# Shaping a nanobody against HicB

The target is HicB from Arsenophonus nasoniae, the antitoxin of a bacterial toxin–antitoxin pair. The site spans strands, neighbouring loops and a helical surface that mixes acidic and hydrophobic side chains.

Target sequence: MFYPAKFTQEDNGYTVSFRDIKDAITCGSSFDEAMSMAEDIILCWIDVYFEKNEFVPMPSDSLYDYEHWVFLPDSIFAKVLLHNEMLKAKISKAELARLMGTNSPEIQRILSARHKTKIDTISKALSKLGKHLTLSLA

Starting nanobody: EVQLVESGGGLVQAGGSLRLSCVASGIINSKSLIAWYRQPPGNERDWVATISSRFVLYADSVKGRFTVSRDNAKNTLYLQMNSLEPEDTATYYCWDQNRGIWGQGTLVTVSS

Predicted complex (target, then binder):
Amino acid sequence: MFYPAKFTQEDNGYTVSFRDIKDAITCGSSFDEAMSMAEDIILCWIDVYFEKNEFVPMPSDSLYDYEHWVFLPDSIFAKVLLHNEMLKAKISKAELARLMGTNSPEIQRILSARHKTKIDTISKALSKLGKHLTLSLA
Amino acid sequence: EVQLVESGGGLVQAGGSLRLSCVASGIINSKSLIAWYRQPPGNERDWVATISSRFVLYADSVKGRFTVSRDNAKNTLYLQMNSLEPEDTATYYCWDQNRGIWGQGTLVTVSS
């Protein structure tokens, strides 16, 4: 999955901003470093939204001229979908733990951008909310 | 374990000045990207300023009024806030992107 980001060229590198995550601001001394910092800052802000129980903004589906795609791992995007569905359904982490037959520490790991979780585990959690992941190629 | 601690917040009259500090409890790499954010009461956390080894960036709403500086000997980041307005009322946080850590915040109240 990808978020569009504005890369502004400066004398000493690039600055990066996101129109979908307005407060995610970072920079790098080269395009490659700035891209790496951009990929990292998305994960940081996903965890902020998770901690605050706020909806994670969905990425826009097109670029402006000065934008580049910034990659988000599909398993992390699946966590975003799960989190946003839990908010819509007003399902607590404790309730999800019961539905899945697991404990609260496991649910905390599932709902963290810093922990690896198999996409099948996230898909199972979504099925407990009556939702199903579908995959397509662009 | 590294922690960030903000200080220097308080009550100030509009037009006044305040200096915030952000101190790391461990060694902060001088190449770290450190940022100031603020959260107005009942609102989302807004970006204020960023400092790295090569850049100092400011949000348009604070440009010309706020200045970020770094004292590497004291492992401290400063935010000098001048010409304060009631809209600057918020809890101010520092954030280290490289470590992924936030400070606890310091409250700034600007009275009209």

All structures and binding outcomes here are computed predictions, not measurements. Numbering runs sequentially along each chain, without an antibody scheme. Edited residues belong to the binder, mostly sitting in its loops CDR1 (31–33), CDR2 (52–57) and CDR3 (95–100), and the residues they touch belong to HicB. Each variant is built from and compared with the reference, the best design so far.

## The strand face and the nearby helix

The first variant changes Phe55 to Arg and Trp95 to Val. Phe55 lies across target Glu10, Asn12 through Thr15, and Cys27, while Trp95 covers helical Ile41 and Cys44. The prediction is a large impairment, with no reliable placement on HicB. Losing aromatic packing at either patch could explain it.

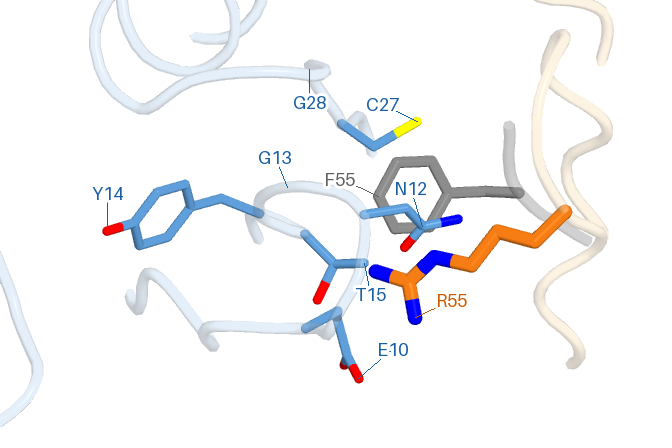
Phe55 to Arg, overlaid near target Tyr14 and Cys27, with the old side chain gray, the new orange and target residues blue. Each close-up shows one of several predicted models, with close polar atoms joined by dashes; only those that persist from model to model count as bonds in the text.

Next come Ser52 to Tyr, Arg54 to Ser, Phe55 to Tyr and Gln97 to Lys. Ser52 grazes target Cys27, Arg54's backbone hydrogen-bonds to Asn12, and Gln97 hydrogen-bonds to Thr26, Asp40 and Met37's backbone. This binder is predicted to fall far below the reference. Without a dependable pose, the cause stays open.

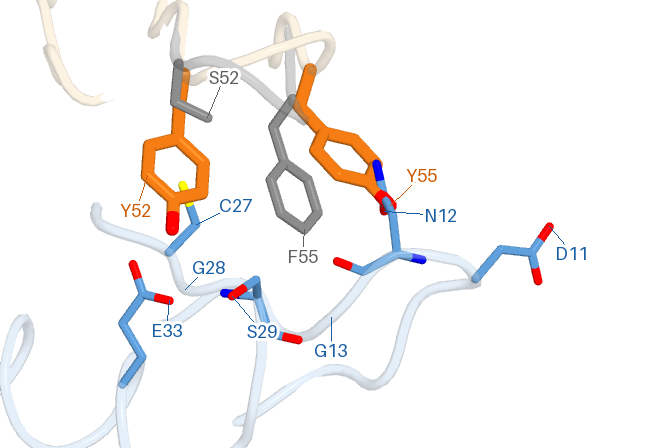
Phe55 to Tyr and Ser52 to Tyr, overlaid near target Asn12 and Cys27.

Another variant combines Leu33 to His, Ser52 to Arg, Arg54 to Leu and Leu57 to Gln. Leu33 rests against target Thr26 and Met37, and Leu57 against Thr15. The edits make for a worse predicted binder. His33 hydrogen-bonds to target Cys27's backbone and Arg52 forms a salt bridge with Glu33, but Leu54 loses the Asn12 bond and Gln57 only skims the surface. The new polar contacts apparently cannot repay the losses.

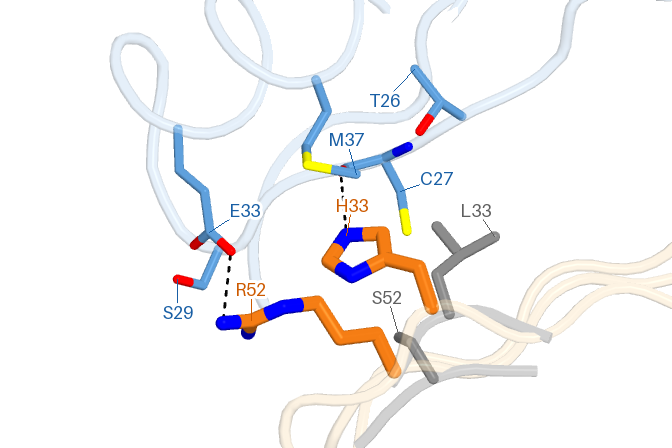
Leu33 to His and Ser52 to Arg, near target Cys27 and Glu33.

Ser32 to Asn, at a position without steady contact, joins Ser52 to Ala and Phe55 to Leu by the strands, and Gln97 to Lys by target Asp40. The computed result is a severe impairment and an uncertain pose. Branched leucine may fit the strand face poorly, though no edit is isolated.

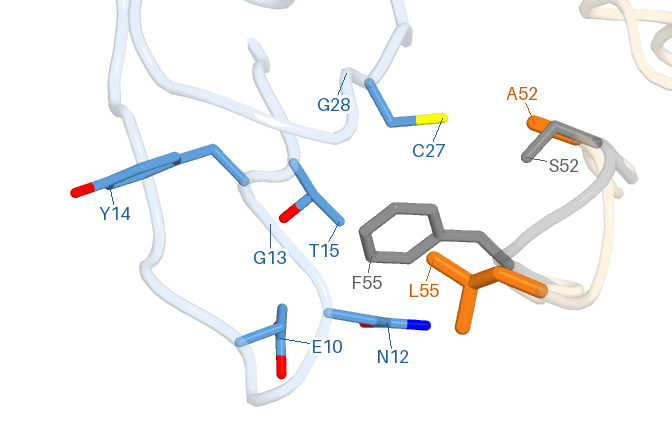
Phe55 to Leu and Ser52 to Ala, overlaid near target Tyr14 and Cys27.

Ser52 to Gly, Arg54 to Lys, Phe55 to Ala and Leu57 to Glu rework the loop facing target Asn12, Thr15 and Cys27. This binder is expected to underperform the reference badly, and has no settled pose. Alanine and glutamate plausibly remove too much hydrophobic cover from the strands.

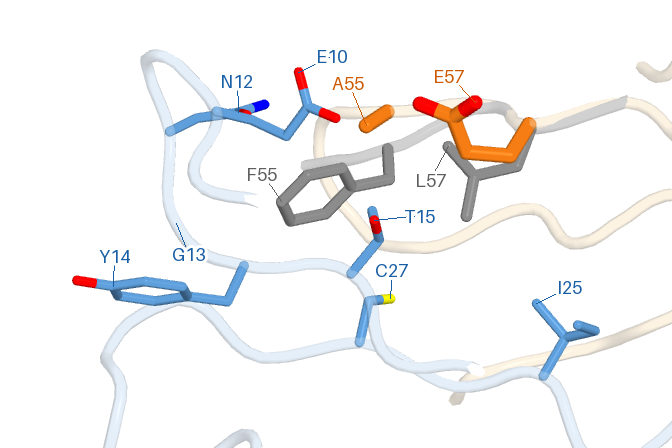
Phe55 to Ala and Leu57 to Glu, overlaid near target Thr15 and Cys27.

## Where strand meets helix

Leu33 to Tyr and Gln97 to Trp replace side chains that both reach target Thr26 and Met37. They make for a far worse modelled binder, with no trustworthy placement. Two large rings may crowd this junction, and glutamine's hydrogen bonds are given up.

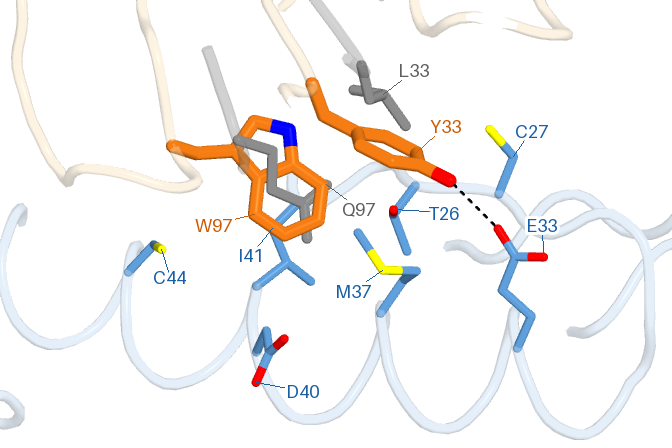
Gln97 to Trp and Leu33 to Tyr, near target Thr26, Met37 and Asp40.

Leu33 to Val, Ser52 to Ile, Phe55 to Arg and Trp95 to Thr span contacts from target Glu10 to Cys44. A large impairment is predicted, and the pose is unresolved. As in the first variant, removing both aromatic side chains is a likely cost.

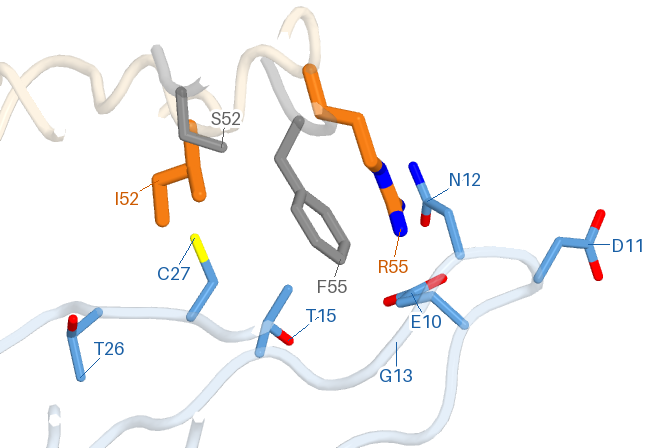
Phe55 to Arg and Ser52 to Ile, overlaid near target Glu10 and Cys27.

Leu33 to Asp and Gln97 to Met, both beside target Thr26, accompany Arg54 to Tyr and Phe55 to Pro, both beside Asn12. The binder is predicted to trail the reference. Its contacts are uncertain, but aspartate may be costly to bury and proline may distort CDR2.

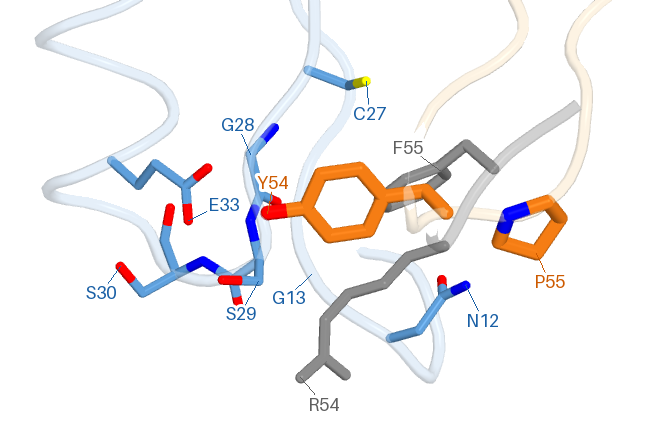
Arg54 to Tyr and Phe55 to Pro, overlaid near target Asn12 and Cys27.

Ser52 to Gly and Phe55 to Met alter the light touch on target Cys27 and the broad strand contact beside it. They make for a better predicted binder, which becomes the reference. Gly52 has no steady contact, while Met55 keeps phenylalanine's partners except Thr15. Flexible, unbranched methionine may mould to the strands, and glycine may give it room, but their contributions cannot be separated.

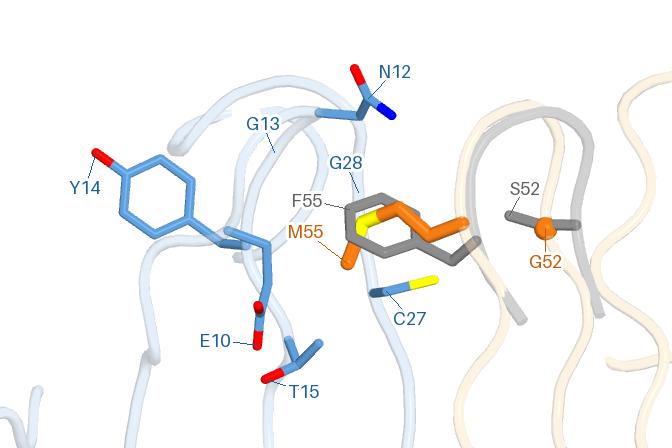
Phe55 to Met and Ser52 to Gly, near target Glu10, Tyr14 and Cys27.

## CDR3 and the helical face

With Gly52 and Met55 in place, the next edits are Lys31 to Asp, Arg54 to Gly, Gln97 to Lys and Gly100 to Gln. Lys31 and Gly100 lack steady contacts, Arg54 holds target Asn12, and Gln97 links Thr26 to the helix. The prediction is a large improvement, and all four edits enter the reference.

Lys97 trades glutamine's hydrogen bonds for a salt bridge with target Asp40 and lies along Ile41 and Cys44. Lysine's charged tip and hydrocarbon stem seem suited to this mixed surface. Gln100 reaches target Cys44, Gly54 keeps the Asn12 bond through its backbone, and Asp31 makes no lasting contact. Binder Trp95 gains target Trp45, while binder Leu33 loses Met37. Credit belongs to the set, especially as Lys97 also appears in two much poorer variants.

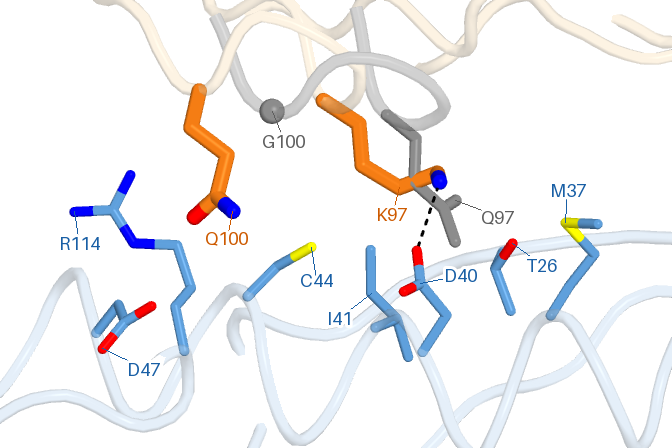
Gln97 to Lys and Gly100 to Gln, near target Asp40, Ile41 and Cys44.

Leu33 to Trp, Gly52 to Ile, Met55 to Leu and Gln100 to Trp follow, at positions touching target Thr26, Cys27, Tyr14 and Cys44 respectively. This binder is modelled as far weaker than the reference. Its pose shifts: Ile52 and Leu55 move to target Val48, Trp100 lands on Glu10 and Asn12, and framework Arg45 loses its salt bridges to target Asp23 and Glu54. The added bulk probably does not fit the earlier arrangement.

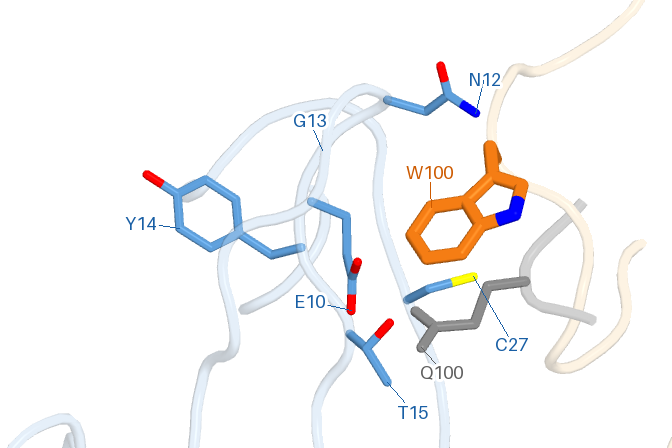
Gln100 to Trp near target Glu10 and Asn12, with the old binder overlaid on the new pose.

Leu33 to Phe and Trp95 to Ile change the contacts with target Thr26 and with Ile41, Cys44 and Trp45. They make for a much worse predicted binder, with no clear pose. Isoleucine probably cannot span tryptophan's patch, and phenylalanine may crowd the junction.

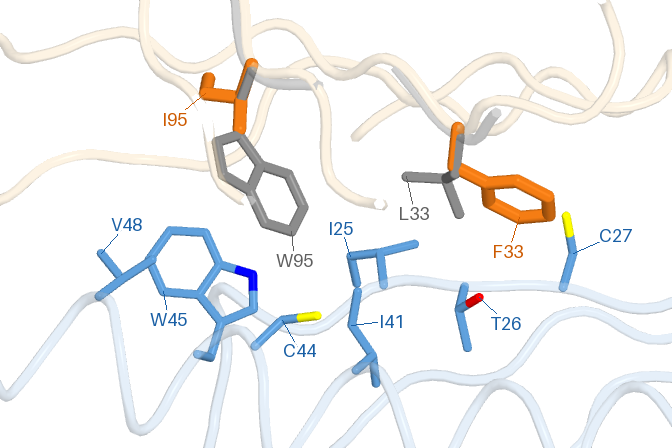
Leu33 to Phe and Trp95 to Ile, overlaid near target Thr26 and Ile41.

## CDR2 along the strands

Gly54 to Ile and Leu57 to Phe replace the residue bonded to target Asn12 and the one resting on Thr15 and Cys27. The forecast is a severe impairment, without a credible placement. Isoleucine may restrict the loop's backbone, or the ring may be too bulky.

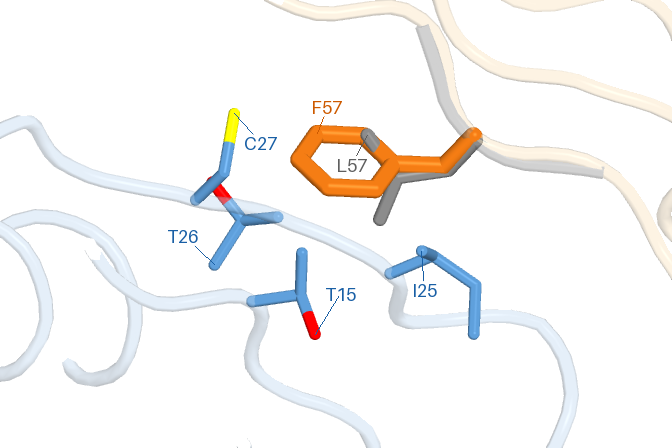
Leu57 to Phe, overlaid near target Thr15 and Cys27.

Next are Ser53 to Thr and Met55 to Tyr. Ser53 brushes target Cys27, Gly28 and Glu33, while Met55 sits against Glu10, Tyr14 and Cys27. The binder is predicted to lag far behind the reference, and its pose is uncertain. Tyrosine's rigid, hydroxyl-tipped ring or threonine's branch may disturb the fit.

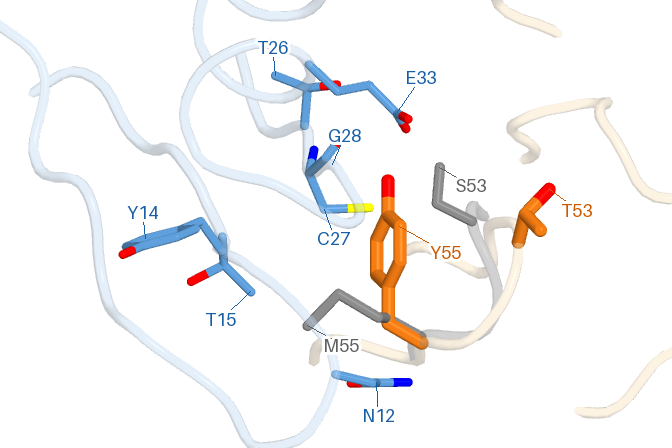
Met55 to Tyr and Ser53 to Thr, overlaid near target Tyr14 and Cys27.

Gly54 to Arg, Met55 to Tyr and Leu57 to Phe alter the contacts around target Asn12 and Cys27, alongside Gln100 to Asp at Cys44. They make for a far worse computed binder that cannot be placed reliably. Both new rings recur from poor variants, suggesting crowding, and aspartate may be repelled by the acidic helix.

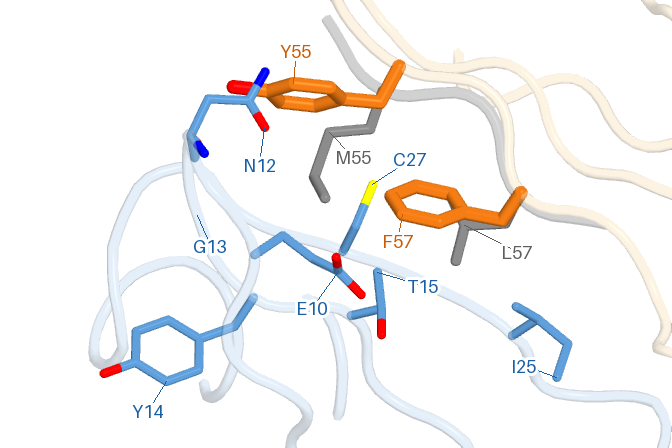
Met55 to Tyr and Leu57 to Phe, overlaid near target Tyr14 and Thr15.

Ser32 to Asn, which lacks a steady partner, comes with Ser53 to Arg and Met55 to Leu by target Cys27, and Lys97 to Glu at the Asp40 salt bridge. A large impairment is predicted, with no dependable pose. Repulsion between binder Glu97 and target Asp40 is a plausible contributor.

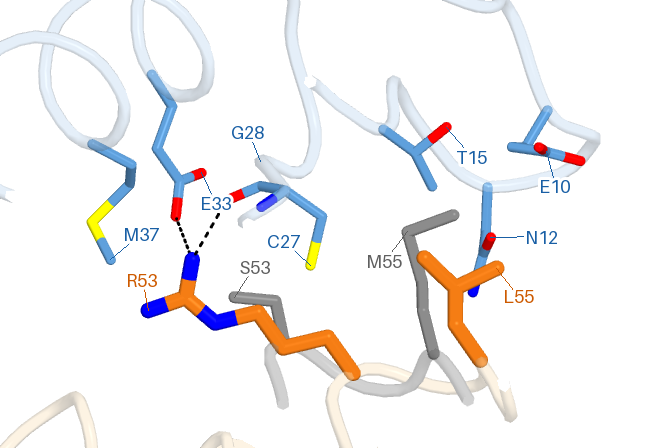
Met55 to Leu and Ser53 to Arg, near target Cys27 and Glu33.

## The whole interface

The best design carries Asp31, Gly52, Gly54, Met55, Lys97 and Gln100. It is predicted to bind far better than the start, with a confidently modelled interface.

Final sequence: EVQLVESGGGLVQAGGSLRLSCVASGIINSDSLIAWYRQPPGNERDWVATIGSGMVLYADSVKGRFTVSRDNAKNTLYLQMNSLEPEDTATYYCWDKNRQIWGQGTLVTVSS

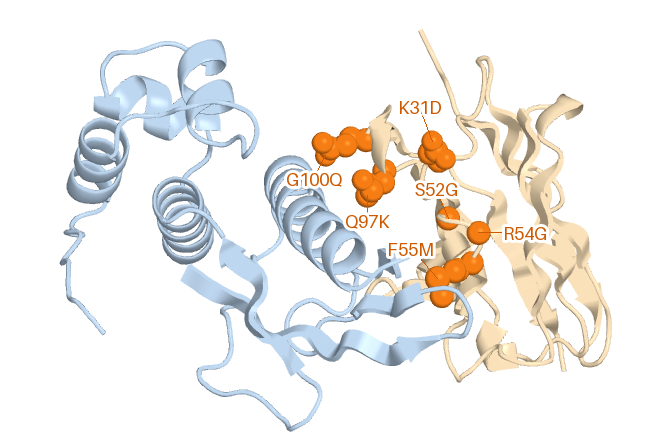
The final complex, with HicB pale blue, the binder pale orange and changed side chains as orange spheres.

On HicB's strands, the predictions favor medium-sized hydrophobic side chains: binder Leu33, Met55 and Leu57, with glycines at 52 and 54 and a backbone hydrogen bond to target Asn12. On the helix, they favor broad, aromatic Trp95, positive Lys97 opposite target Asp40, and neutral Gln100 beside Cys44. The unedited framework contributes too: binder Tyr37, Arg45 and Trp102 gather around target Trp45, and Arg45 pairs with target Asp23 and Glu54.

The predictions disfavor designs that shrink binder Trp95, put rings at 33 or 57, place acids at 97 or 100, or carry charged, tiny, branched or tyrosine side chains at 55. Every variant combines edits, so these preferences are inferences about individual positions.